# Nanobody recognition of an HxlR-family regulator

This site posed a problem of mixed chemistry: methionines, leucines and an isoleucine lay among arginines and glutamates, so a binder had to cover a greasy surface while accommodating charges of both signs. The target was an HxlR-family DNA-binding transcriptional regulator from Verrucomicrobiota, and the binder was a nanobody. All structures and binding effects described here were inferred by computation, and none was observed experimentally.

Target sequence: MKRAVGEKEGAKGASGRRSPCPVACSLDLMGDRWTLLVVRDLMMGAERFKEITASPEGIPTNILSDRLGRLLESGVVVQVAAADGSRHPAYRLTEKGRELIPVLGAMRDWGLKWEEGTRVMAGREG

Starting nanobody: QVQLQESGGGLVQPGGSLRLSCAASGTTIGESYFGWYRQAPGKERELVASIAGPTLTEYAESVEGRFTISRDNVKNTLYLQMNSLKPEDTAMYYCRDFQDNSWGQGTQVTVSS

Co-folded model of the target and the binder:
Amino acid sequence: MKRAVGEKEGAKGASGRRSPCPVACSLDLMGDRWTLLVVRDLMMGAERFKEITASPEGIPTNILSDRLGRLLESGVVVQVAAADGSRHPAYRLTEKGRELIPVLGAMRDWGLKWEEGTRVMAGREG
Amino acid sequence: QVQLQESGGGLVQPGGSLRLSCAASGTTIGESYFGWYRQAPGKERELVASIAGPTLTEYAESVEGRFTISRDNVKNTLYLQMNSLKPEDTAMYYCRDFQDNSWGQGTQVTVSS
């Protein structure tokens, strides 16, 4: 539903935020089930919309379009010319976006420790 | 635990070449996001080159065309080939594994005129 709790506008006064907590502010950008997976795919070398939709979690195209828009607006991602000369845009992490990669690493480590049956999808386990 | 060990630095004349190596253990270099940073005296550490996934590379404008990042998945080693070195390339060079938020101890590159 588009009118999720995060749209209630309760913190629109001087700050426009529900609190100054940096975790809360970060979650306002990336606190859904999709946004950090888009960042993960870019860190793993995806650069095109189609490559991101190919990920096993199956992000719907309308959601991906919306999340890329938010990532562009926030400065986490930029559009660039594709490396192969294609007319379709490519997406890259900015310096700001690259600083989310350690966050993904901490989440992976927590998941490996506490969520049974998870594994690193990158292949060979040590 | 992830450990990163740089090597290959040294003293070189302008126009020379060096190849830096970063041997990794506890992580798989071929599967994530790695980079080379450098820090010159009195300056902030800056990203010089990065590699995402198998082949997607990016370079700082100051080194594009002169430096090449690569890796050897069998040896689990990240490389930085540095050609046409200039005095302004003098810095301590570090490799970084972004996902594990790990850094090497660095290797010094000095380009003396």
């Amino acid at each position: 539903m588009k009118r999720a709790v995060g749209e209630k506008e309760g913190a629109k006064g001087a700050s426009g935020r529900r609190s100054p907590c940096p975790v809360a502010c970060s979650l306002d950008l990336m606190g859904d089930r999709w946004t950090l997976l888009v960042v993960r795919d870019l860190m793993m070398g995806a650069e095109r919309f189609k490559e991101i939709t190919a990920s096993p979690e199956g992000i719907p195209t309308n959601i991906l379009s919306d999340r890329l828009g938010r990532l562009l607006e926030s400065g986490v991602v930029v559009q660039v010319a594709a490396a192969d000369g294609s007319r379709h845009p490519a997406y890259r992490l900015t310096e700001k976006g690259r600083e989310l990669i350690p966050v993904l690493g901490a989440m992976r480590d927590w998941g490996l420790k506490w969520e049974e049956g998870t594994r690193v999808m990158a292949g060979r386990e040590g | 635990q992830v450990q990163l060990q740089e090597s290959g630095g040294g003293l070189v004349q302008p126009g020379g070449s060096l190849r830096l190596s970063c041997a990794a253990s506890g992580t798989t270099i071929g599967e994530s996001y790695f980079g080379w940073y450098r820090q010159a005296p009195g300056k902030e550490r800056e990203l010089v080159a990065s590699i995402a996934g198998p082949t997607l590379t990016e370079y700082a404008e100051s080194v594009e065309g002169r430096f090449t990042i690569s890796r050897d998945n069998v040896k689990n080693t990240l490389y930085l080939q540095m050609n046409s070195l200039k005095p302004e390339d003098t810095a301590m060079y570090y490799c970084r594994d972004f996902q594990d938020n790990s850094w090497g101890q660095g290797t010094q590159v000095t380009v003396s005129s």

Numbering ran sequentially along each chain, without an antibody scheme. At each step a script made substitutions in the parent sequence, meaning the best design up to that point.

## CDR3 and the target's helical face

Step 1, F98W, left the nanobody far less likely to bind, by the model. Its F98 had packed against target R98 and I101, whereas the variant found no reliable placement. The larger indole may not have fitted that space.

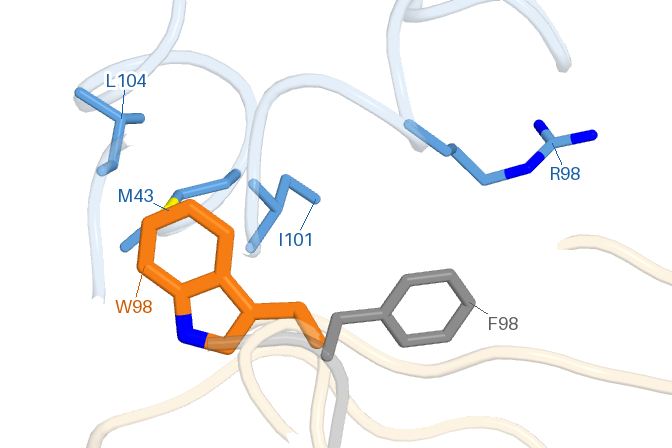
F98W laid onto the earlier pose near target M43, R98, I101 and L104, with the old side chain gray, the new one orange and the target blue. Each close-up shows one of several predicted models, with close polar atoms joined by dashes; the discussion ignores those that don't recur across predictions.

Step 2 paired F98D with N101M, and binding again became far less likely in the model. No trustworthy pose emerged. Aspartate could suit target R98 electrostatically but was a poor cover for target I101, although replacing binder N101, which had rested on target P102, may also have mattered.

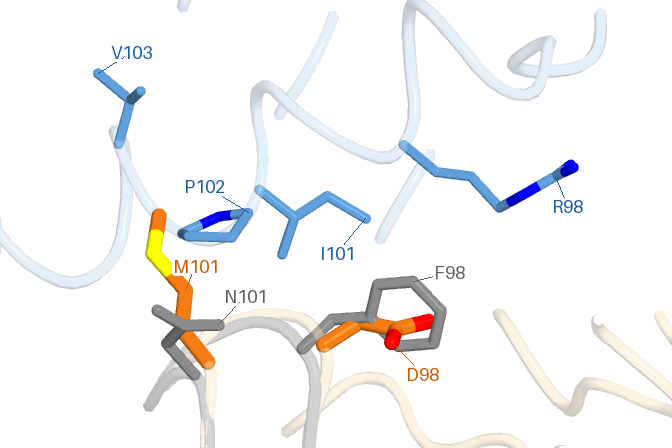
F98D and N101M laid onto the earlier pose near target R98, I101 and P102.

## The CDR2 rim and the hydrophobic patch

With P54K and L56K, step 3 was more likely to bind, by the model, and became the parent sequence. In CDR2, P54 had only grazed target M44; K54 formed a salt bridge with target E125 and a backbone hydrogen bond with target R124. Binder K56 kept the leucine's packing on target G45 and E47, exchanged target R92 for G126, and paired its charge with E47. Both lysines thus found acidic partners, though their contributions could not be separated.

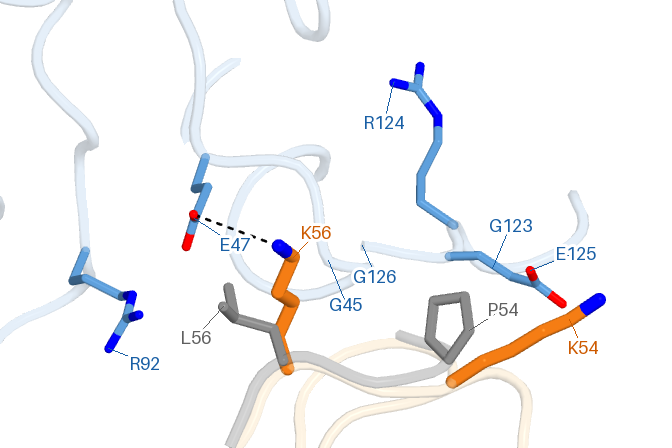
L56K and P54K near target G45, E47, R92, R124 and E125.

Step 4 introduced Q99L in CDR3, which the model judged more likely to bind, and it was carried forward. The glutamine had lain against target M43, I101 and R108, hydrogen-bonding to the arginine. Leucine gave up that bond but kept all three neighbours and added target L104 and G105. Fuller burial of this nonpolar patch apparently outweighed the lost polar contact.

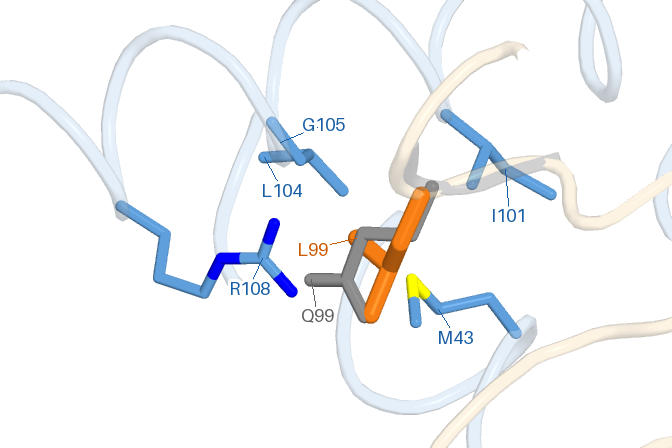
Q99L among target M43, I101, L104, G105 and R108.

Step 5 combined A52L, K54D, E58Q and L99V, giving a design far less likely to bind, by the model. Binder L52 reached target M44, but D54 lost the salt bridge to target E125, and Q58 lost those to target R92 and R98. The shorter V99 merely brushed the patch that leucine had filled. The whole pose shifted, so no single loss could be blamed.

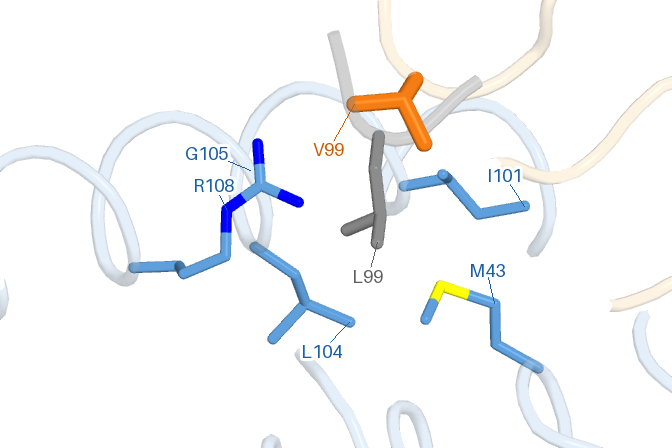
L99V beside target M43, I101, L104, G105 and R108.

After I29V, E31D, A52L and T55D in step 6, binding was about as likely as before in the model, and the parent sequence stayed. Binder positions 29 and 55 made no lasting contact in either form. Binder D31 settled against target G123 and R124, and L52 against target M43, where their predecessors had made only glancing contacts. Extra packing brought no evident gain, but A52L was tolerable in this company.

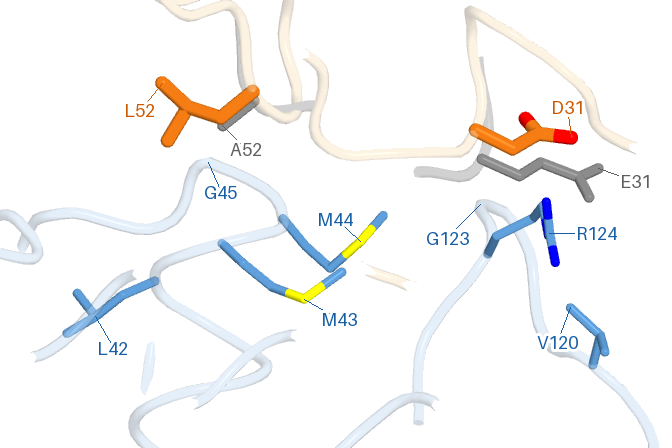
E31D and A52L near target M43, M44, G123 and R124.

## Polar partners on either side of the patch

Step 7, D100N, left the modelled likelihood of binding essentially unchanged and was not kept. The CDR3 aspartate had formed a salt bridge with target R108 while lying near the like-charged target D109. Asparagine hydrogen-bonded to R108 instead, perhaps trading weaker attraction for less repulsion.

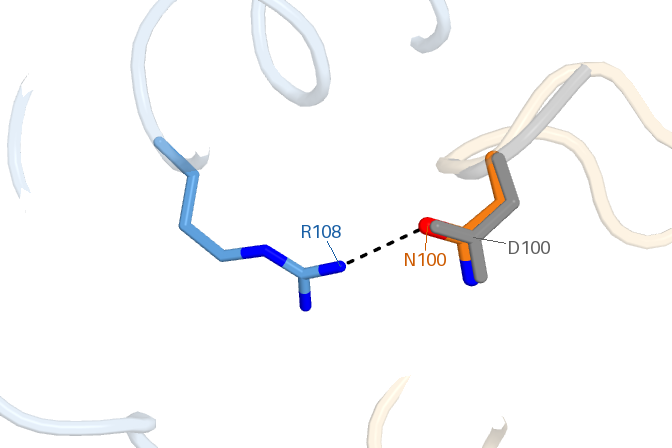
D100N beside target R108.

Step 8 brought together A52N, K56R, T57A and D100N; the result was more likely to bind, by the model, and became the parent sequence. Binder R56 formed a salt bridge with target E47 and packed on target R92 despite their like charges. Binder N52 touched the target lightly, A57 had no stable contact, and N100 again bonded to target R108. Binder G53 gained a backbone hydrogen bond with target M43, and K54 lay on target G45. Since D100N alone had been neutral, the gain probably involved the CDR2 substitutions.

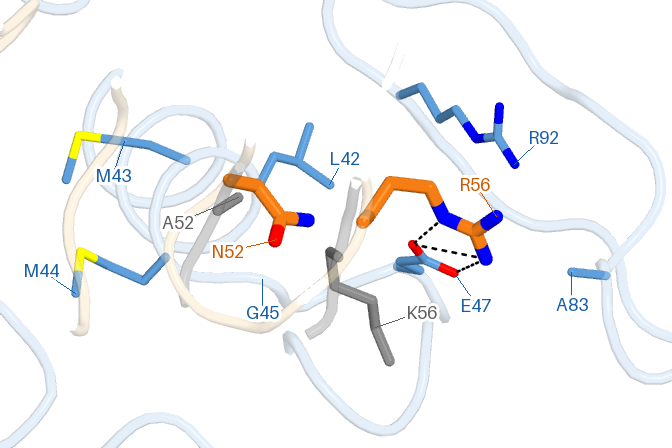
K56R and A52N near target M43, G45, E47 and R92.

R96L, in step 9, made the nanobody less likely to bind, by the model. Its CDR3 arginine had formed a salt bridge with target E99, and leucine held no contact in its place. This lone substitution gave direct support for the value of that charge pair.

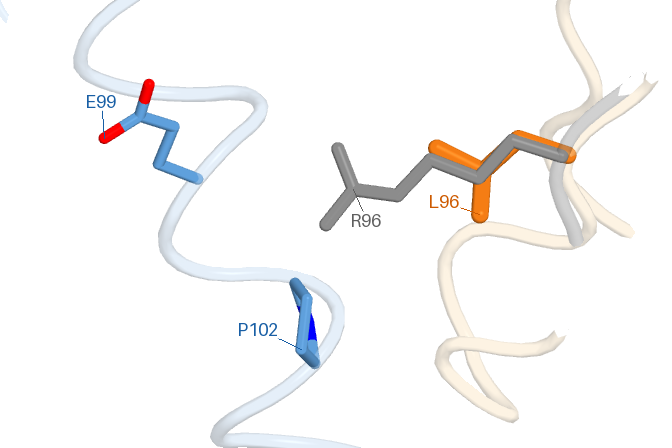
R96L near target E99 and P102.

## The nonpolar centre and the surrounding loops

Step 10 tried L99M, which the model found about as likely to bind, so leucine remained. Methionine covered the same target patch and reached target E125, while binder F98 lost its packing on target R98. A flexible hydrophobic chain seemed to serve about as well as leucine.

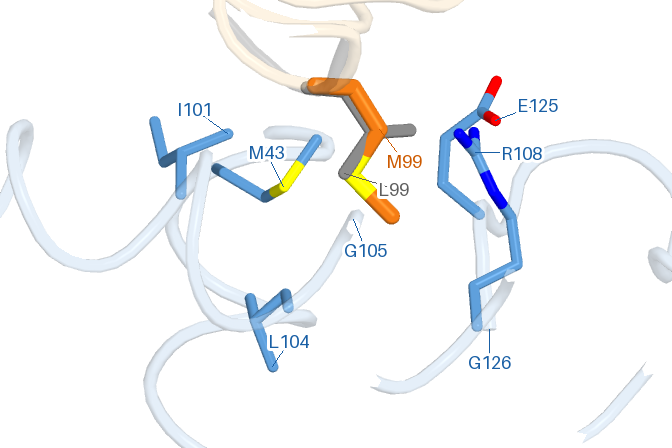
L99M among target M43, I101, L104, R108 and E125.

Y33I and N101T together, in step 11, were far less likely to bind, by the model. In CDR1, I33 retained the tyrosine's contacts with target M43, R98 and I101, while binder T101 loosened its hold on target P102. Target R98 also lost packing from binder L47 and its salt bridge with binder E58. Those indirect losses may have contributed, but the contacts did not fully explain so large a drop.

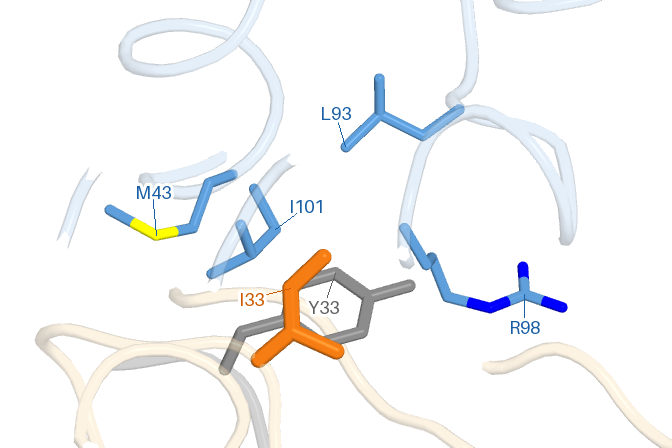
Y33I near target M43, L93, R98 and I101.

Step 12 made E31Y, Y33N, G53A and F98Y, with no appreciable change in how likely the model thought binding; none was retained. Binder Y98 packed on target R98 and I101 as phenylalanine had. Binder N33 left target R98 but kept M43 and I101, adding a hydrogen bond to the M43 backbone. Binder A53 met target M44, and Y31 had no persistent partner. An aromatic ring at binder position 33 was therefore dispensable in this combination.

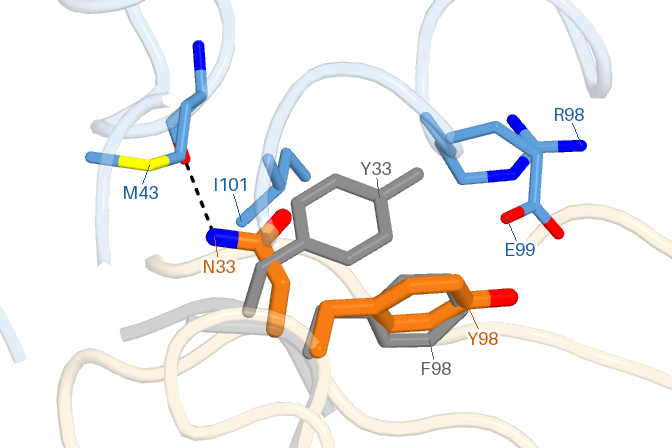
Y33N and F98Y near target M43, R98, E99 and I101.

For step 13, S32R, S50R, K54R and R96Q, the model rated binding far less likely. It produced no dependable pose. The binder's salt-bridge partner for target E99 was gone, and an arginine replaced binder S50, which had skimmed target R98. Repulsion or crowding there was plausible but untested on its own.

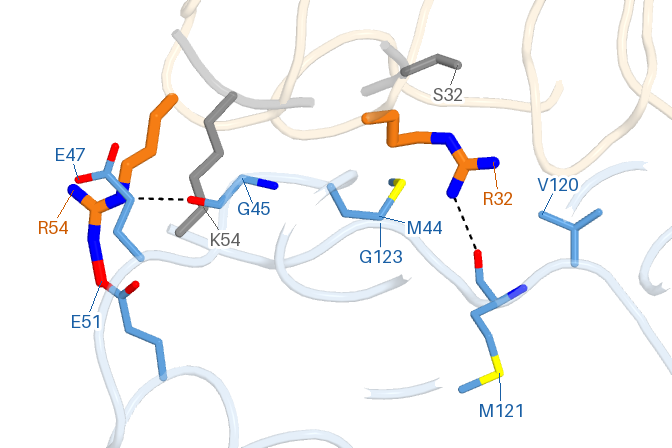
K54R and S32R near target M44, G45, E47 and E51.

Step 14, with S32K, N52S, R96M and L99S, was likewise far less likely to bind, by the model. The complex could not be placed with confidence. Methionine at binder position 96 could not pair with target E99, and serine at 99 offered little to cover the hydrophobic patch, so two useful contacts were probably lost together.

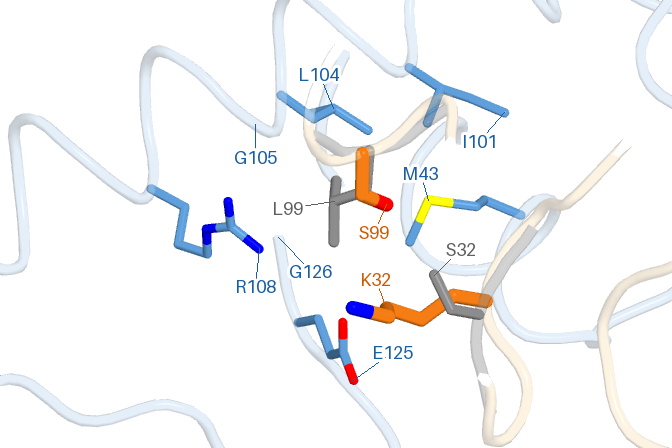
L99S and S32K laid onto the earlier pose near target M43, I101, L104 and R108.

## The edges at target E47 and R108

G53A and R56Y in step 15 left the design about as likely to bind, by the model, and the parent sequence stood. Binder A53 preserved the backbone bond to target M43 and added packing on target M44. Binder Y56 lost the salt bridge to target E47 but lay against target R92 without charge repulsion, while binder E58 lost its bridge to R92. Gains and losses may have cancelled.

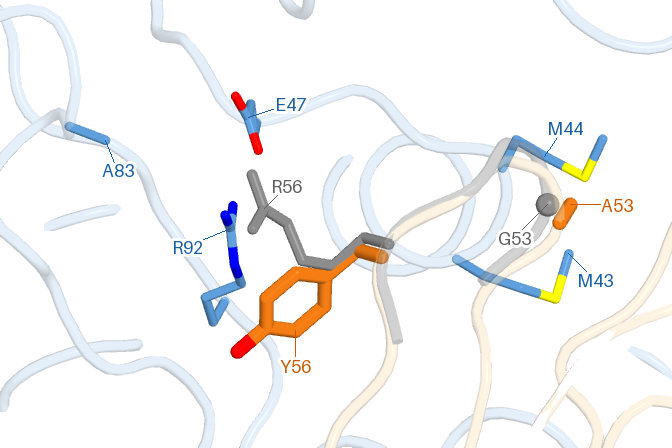
G53A and R56Y near target M43, M44, E47 and R92.

Step 16 combined R56N with N100Q, and the model judged binding less likely. Binder N56 only brushed target G45 and E47, giving up both the salt bridge and the packing on target R92. Binder Q100 no longer hydrogen-bonded to target R108. Both edges had loosened, and either could have accounted for the decline.

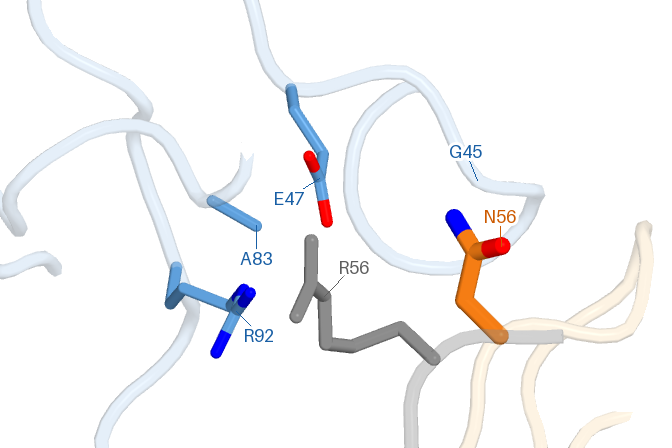
R56N near target G45, E47, A83 and R92.

In step 17, N52D, G53K, R56L and R96G produced a nanobody far less likely to bind, by the model. No credible pose remained. The substitutions removed the arginines that had paired with target E47 and E99, and put a long charged chain where binder G53 had approached the target M43 backbone. Their separate effects were unresolved.

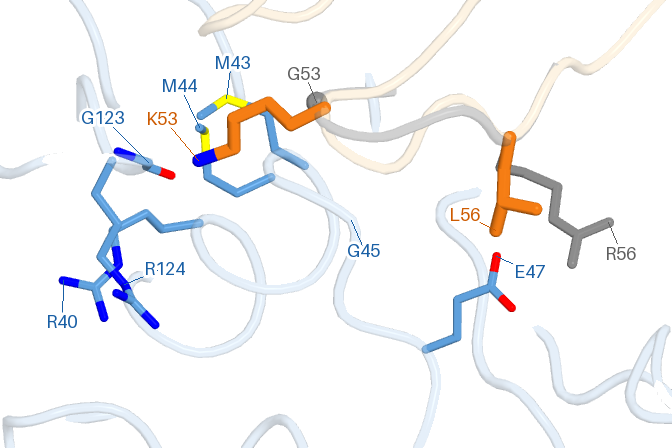
G53K and R56L laid onto the earlier pose near target M43, M44, G45 and E47.

Step 18, G30K with N100E, left binding roughly as likely in the model and was not adopted. Binder position 30 stayed clear of the target. Binder E100 formed a salt bridge with target R108 but sat near target D109, repeating the compromise seen with aspartate.

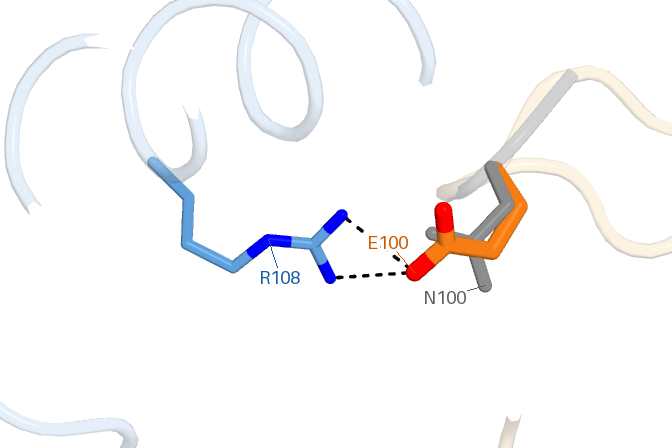
N100E beside target R108.

## The assembled interface

The best design came from step 8 and carried A52N, P54K, L56R, T57A, Q99L and D100N relative to the start. By the model, it was far more likely to bind than the starting nanobody, and its interface was predicted with confidence.

Final nanobody: QVQLQESGGGLVQPGGSLRLSCAASGTTIGESYFGWYRQAPGKERELVASINGKTRAEYAESVEGRFTISRDNVKNTLYLQMNSLKPEDTAMYYCRDFLNNSWGQGTQVTVSS

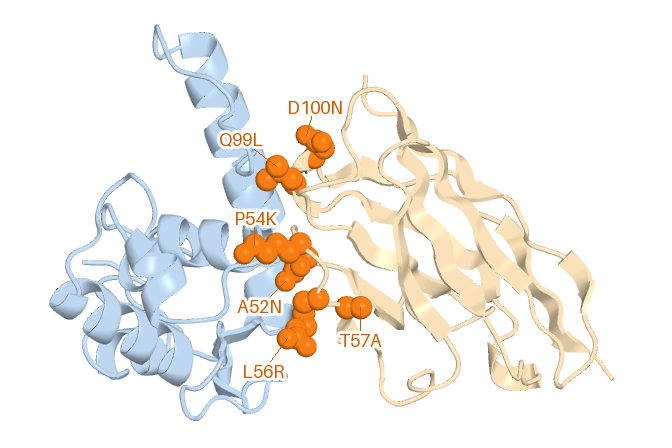
The whole final complex, with the target pale blue, the binder pale orange and side chains that differ from the start as orange spheres.

The predictions favored a hydrophobic centre held between polar anchors. Binder position 99 did best with leucine or methionine over target M43, I101, L104 and G105. Position 98 suited phenylalanine, or tyrosine in one combination, against target R98 and I101, with binder Y33 alongside. Arginine at binder position 96 supplied the favored partner for target E99. At the edges, the predictions favored a long basic or aromatic side chain at binder position 56 by target E47 and R92, and accepted asparagine, aspartate or glutamate at 100 by target R108. Binder E58 paired with target R92 and R98, and glycine or alanine at 53 allowed close approach to target M43.

The clearest things to avoid, by the model, were tryptophan at binder position 98 and loss of the charge at 96. Aspartate at 98, small side chains at 99, isoleucine at 33, lysine at 53 and asparagine at 56 also warranted caution, although each appeared only alongside other substitutions.